Engineer: The site on this HIT family protein from Mycobacteriales mixes exposed aromatic and methionine side chains with charges and open backbone. A binder has to cover the greasy parts without stranding polar groups away from water.

The target is: MVRWAMTVVVDNTNVVRAGVPSSLDSGCPACGFSLWLPIAELSVSRVGLYDDARFPGRVIVSAIEHFDHLDDVEPSYLAQFMVDVQRVSSALRSLGDVERTNMAILGNRDAHVHAHVFPRRLDDANAGRAPWDQAPPHTKLSPETRNRICSEIRYALLG

The starting minibinder, 91 residues long, is: MRRFERDFLRQLAVVQSALHAAVQRLEAVRERKRRGDPAAAAEEEALEAEIDELVRRESDLFDDANAKLDAYEAFGGGSDEEFEEYLRRNQ

Structure prediction before any mutation:
């Protein structure tokens, strides 16, 4: 029996269904890539919270299908993936205290195609610089902040 | 669909609607705070506390629903009335 999991599924009609049984918990069957804390499933991607108190609300947008490299992705799939990234950026900017977002598609440690999306605030320790430039040491989110910001992002994705 | 699942989905919809509305209000309050409204900081704090409580209620609903799924599997399936009697006897 499939257990109820808290997630948001955004379909072509922008209808969101929370509490739907989901495969978000089962990582990629090809490489095992998985999200630490799932937030939502979009058109071709899954969104999860990244544990980084330096940029509260930093997320990963991960392609549902496995691709090792961005240039392996079929162009129409890639276009939809970037629309998903755009939706996440818009949700983060709607939080009310986010001035800008930054994005990075890397893959040095995890080859599964994914994008980091960083919410940037005026009071960032390294404000005005790239997320990795003169950033303070990594610190983890408190459980309360983690849970609240997941909810904020999830419901911001609803519009 | 079993009655306990319908009850769960009904209660979940109420909590999630309240969360959606609270998040939208929080977004607006943070925008006001950024523009220098002196009342916004206290409103932000209150909304954050409201969201924390709603998140806790949401989590409890999922935990309860999944515990009932486990109990239903252990019960072996049956009518809603039979399962509900099973739950009462195994409190």

Analyst: Every structure and outcome here is computed, not measured. Each candidate carries swaps in the binder and is compared with the template, the best design so far.

Engineer: In the model, does valine in place of Glu58 tighten or loosen the complex?

Analyst: It loosens the modelled complex greatly, leaving no reliable pose. Glu58, on the binder's second helix, lies against target Met6 and hydrogen-bonds to target Tyr155. Valine probably lacks both the reach and the polarity.

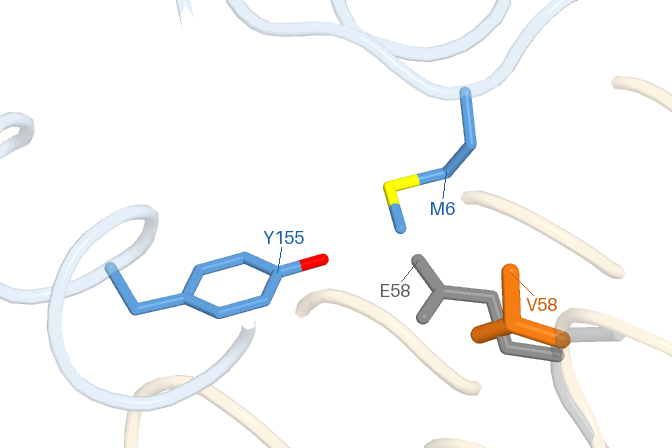
Valine in place of Glu58, overlaid on the template's pose near Met6 and Tyr155, with the old side chain gray, the new orange and target residues blue. Only one of the repeated predictions is pictured each time, with dashes for its possible hydrogen bonds; some don't hold up in repeat predictions, and the text doesn't count them.

Engineer: Does arginine in place of Glu31 make a weaker binder?

Analyst: No, a stronger one is predicted, and it becomes the template. Glu31, on the first helix, has no steady partner, while arginine grazes target Ser94 and Gly96. Such light contact explains little, though the charge reversal may suit the target's acidic loop nearby.

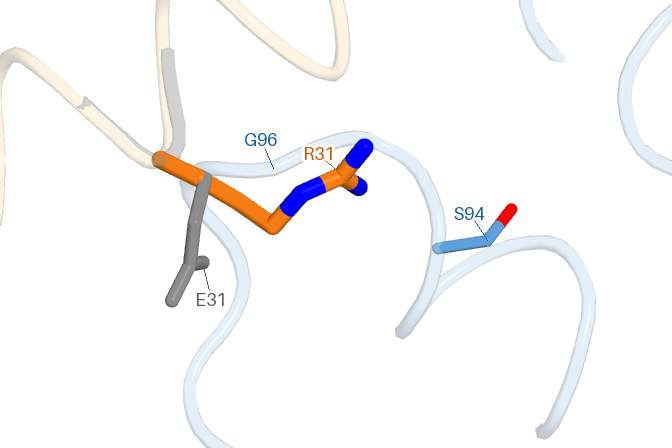
Arginine in place of Glu31, with target Ser94 and Gly96.

Engineer: Does alanine in place of Gln16 leave affinity intact?

Analyst: No, predicted affinity drops sharply, with no dependable pose. Gln16, on the first helix, rests on target Tyr155 and hydrogen-bonds to it in the starting design. A methyl group presumably cannot substitute.

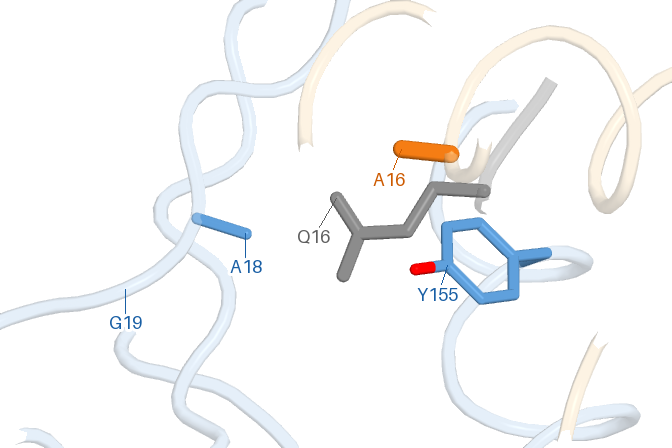
Alanine in place of Gln16, with target Ala18, Gly19 and Tyr155.

Engineer: What is your estimate for serines in place of both Gln16 and His20?

Analyst: They weaken binding greatly, by this estimate, and the pose becomes uncertain. Both original residues cover target Tyr155, and His20 hydrogen-bonds to the backbone of target Gly159. Serine may be too short, but the two effects cannot be separated.

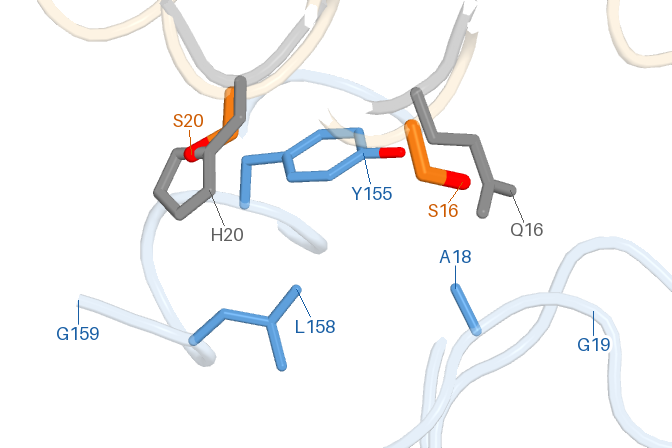
Serines in place of Gln16 and His20, overlaid on the template's pose near target Tyr155 and Gly159.

Engineer: Does aspartate in place of Tyr72 tighten or loosen the complex?

Analyst: It loosens the modelled complex. Tyr72, on the second helix, lies against target Met1, whereas aspartate finds no lasting partner. Contacts shift along the first helix too, but losing nonpolar cover for that methionine is the likely cost.

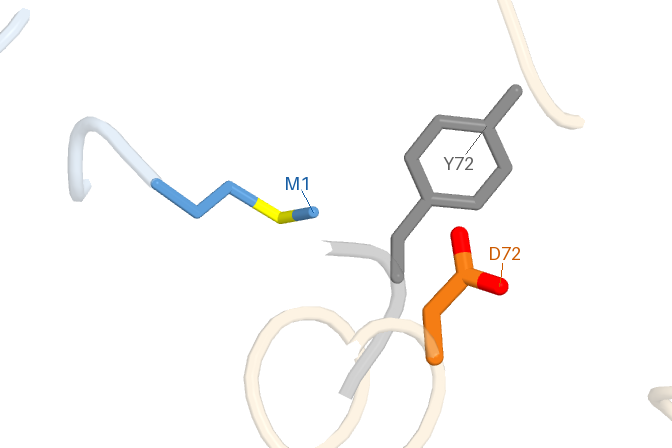
Aspartate in place of Tyr72, with target Met1.

Engineer: Does tyrosine in place of Phe8 make a weaker binder?

Analyst: No, predicted binding is about the same, so the template stays. Either ring, early in the first helix, sits against target Trp4, and the added hydroxyl seems to offer little.

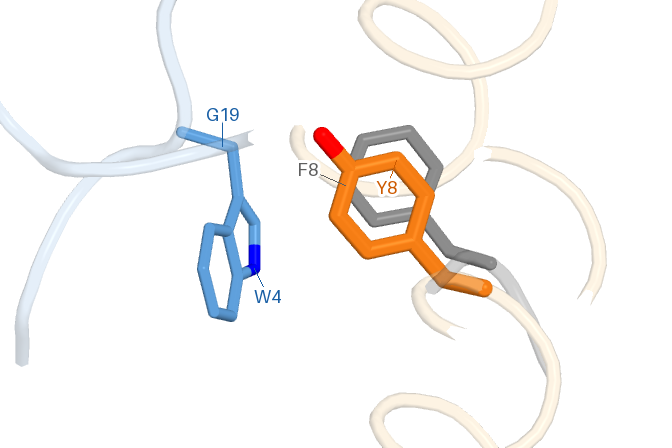
Tyrosine in place of Phe8, with target Trp4 and Gly19.

Engineer: Does affinity survive aspartate in place of Glu58?

Analyst: No, predicted affinity falls steeply, and no convincing pose emerges. Aspartate keeps the charge but is one carbon shorter. Together with valine, that suggests reaching target Met6 takes glutamate's length.

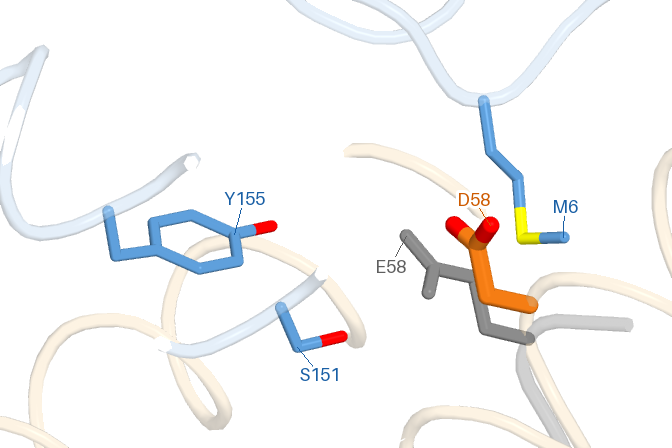
Aspartate in place of Glu58, overlaid on the template's pose near target Met6, Ser151 and Tyr155.

Engineer: Do valine in place of His20 and isoleucine in place of Ser59 strengthen, weaken or preserve binding?

Analyst: They roughly preserve it, by this estimate, and neither is kept. Valine still meets target Tyr155 but gives up the hydrogen bond to Gly159. On the second helix, isoleucine settles against target Met6, which serine only brushes. A gain may offset a loss.

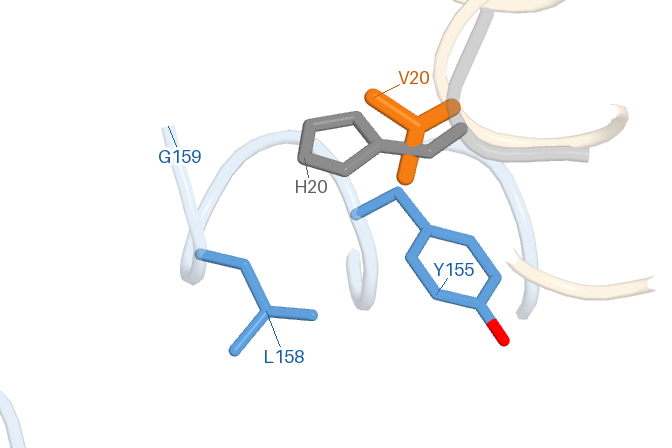
Valine in place of His20, with target Tyr155, Leu158 and Gly159.

Engineer: Does lysine in place of Arg31 tighten or loosen the complex?

Analyst: Neither; the modelled complex is about as tight, and arginine stays. Lysine still grazes target Gly96, though not Ser94. Their shared positive charge may matter more than their shape.

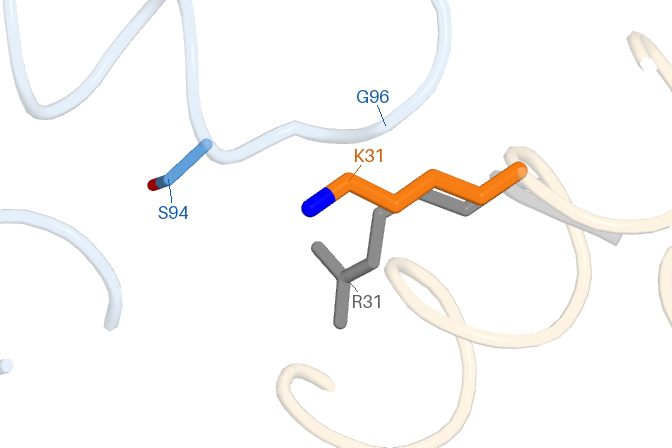
Lysine in place of Arg31, with target Ser94 and Gly96.

Engineer: Do methionine in place of Glu27 and glycine in place of Ala65 make a weaker binder?

Analyst: No, a stronger one is predicted, and both enter the template. Methionine, on the first helix, keeps glutamate's contacts with target Ser94 and Leu95 and adds Ala156, plausibly suiting this largely nonpolar patch. Glycine, on the second helix, only skims target Trp4, as alanine does. Neither swap can be credited alone.

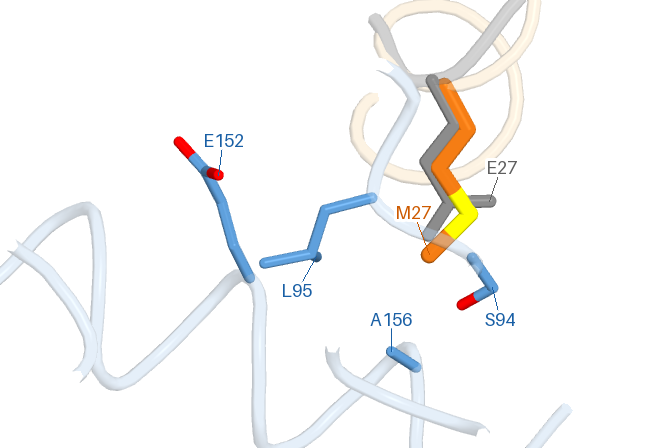
Methionine in place of Glu27, with target Ser94, Leu95, Glu152 and Ala156.

Engineer: Is affinity intact with glycine in place of Arg30 and arginine in place of Leu69?

Analyst: No, predicted affinity drops. Arg30, on the first helix, forms salt bridges with target Asp97 and Glu152, and glycine loses both. Arg69, on the second, keeps leucine's contacts with target Met1 and Trp4 and adds a hydrogen bond to the Val2 backbone. The lost bridges are the likelier cause, though the swaps come together.

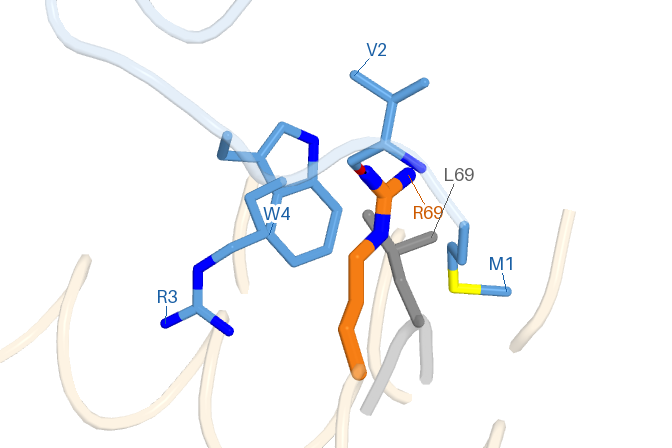
Arginine in place of Leu69, with target Met1, Val2, Arg3 and Trp4.

Engineer: What do you estimate for leucine in place of Gln16 with alanine in place of Val23?

Analyst: Much weaker binding, by this estimate. Gln16 lightly touches target Ala18 and Tyr155 in this template, and leucine brushes only the tyrosine. Val23, on the first helix, fits against target Glu152 and Tyr155, while alanine just grazes the latter. Lost polarity, lost bulk or both could be responsible.

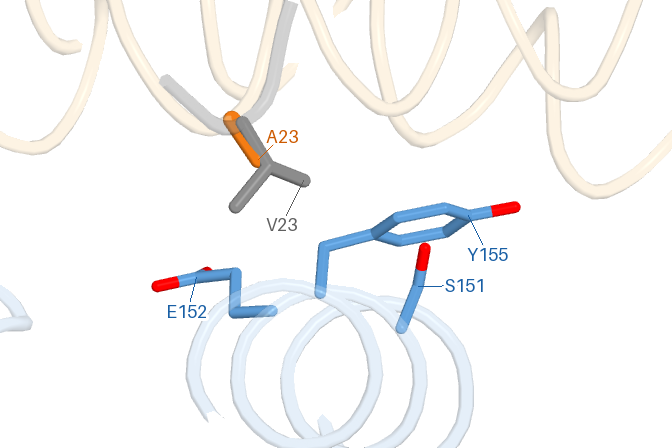
Alanine in place of Val23, with target Ser151, Glu152 and Tyr155.

Engineer: Does glutamate in place of Arg30 tighten or loosen the complex?

Analyst: It loosens the modelled complex drastically, with no trustworthy pose. An acid replaces the partner of target Asp97 and Glu152, probably turning attraction into repulsion.

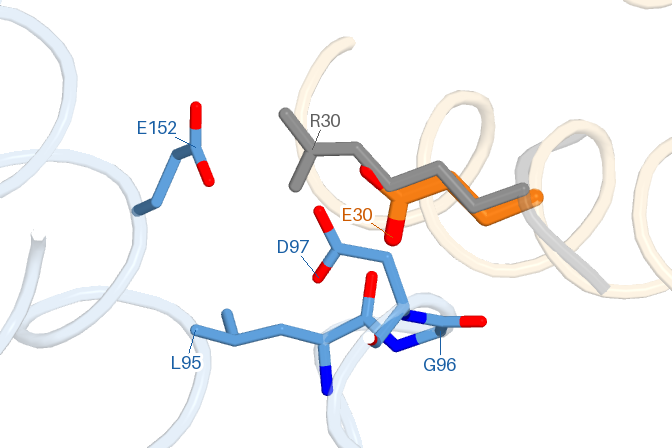
Glutamate in place of Arg30, overlaid on the template's pose near target Asp97 and Glu152.

Engineer: Does glutamate in place of Gly65 make a weaker binder?

Analyst: No, predicted binding hardly changes, so glycine stays. Glutamate presses more fully against target Trp4, and binder Leu9 regains contact with that ring, but binder Glu5 and Leu69 lose theirs. The packing seems merely redistributed.

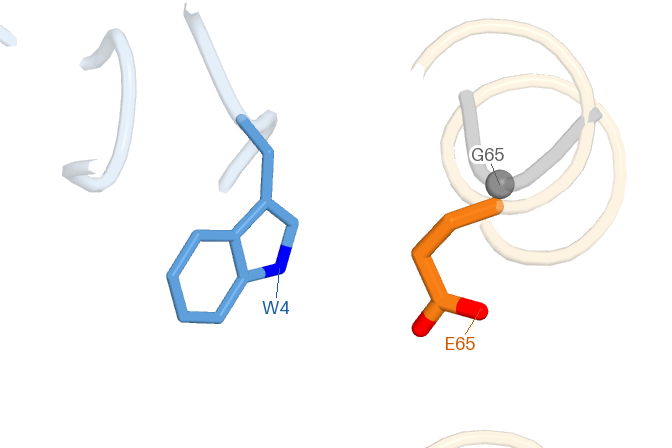
Glutamate in place of Gly65, with target Trp4.

Engineer: Does phenylalanine in place of Leu69 leave affinity intact?

Analyst: Yes, predicted affinity is essentially intact, and leucine stays. The ring keeps target Met1 and trades Trp4 for Val2 and Arg3, suggesting that this position accommodates different bulky groups.

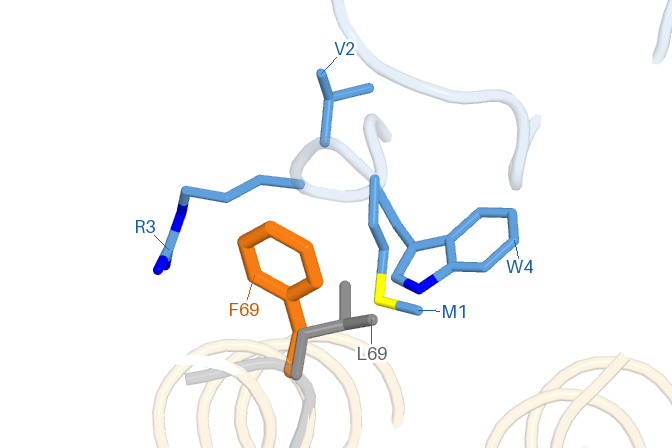
Phenylalanine in place of Leu69, with target Met1, Val2, Arg3 and Trp4.

Engineer: Which design comes out best overall?

Analyst: The template carrying Met27, Arg31 and Gly65, with a confidently modelled interface and predicted binding far better than at the start.

Its sequence is: MRRFERDFLRQLAVVQSALHAAVQRLMAVRRRKRRGDPAAAAEEEALEAEIDELVRRESDLFDDGNAKLDAYEAFGGGSDEEFEEYLRRNQ

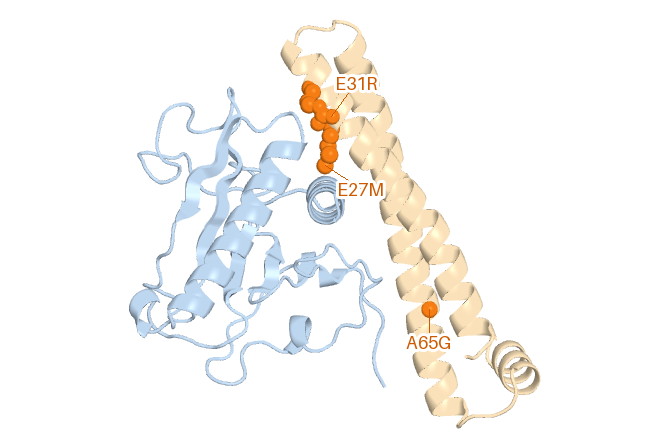
The final complex, with the target pale blue, the binder pale orange and side chains that differ from the start as orange spheres.

Engineer: So what does this target want from a binder?

Analyst: Around target Tyr155 and Met6, the predictions favor long polar side chains, Gln16 and Glu58, alongside packing from binder Leu19 and Val23. They favor Arg30 between target Asp97 and Glu152, arginine or lysine at binder position 31, and, less certainly, Met27 against target Leu95 and Ala156.

The target's Met1 and Trp4 take bulky cover from binder Phe8, Phe62, Leu69 and Tyr72, with some latitude at 8, 65 and 69. Binder Arg34, Asp52 and Asp70 pair with target Glu99, Arg148 and Arg3, respectively, though no candidate tests them. The predictions argue against shortening binder residues 16 or 58, and against acids at 30, 31 or 72.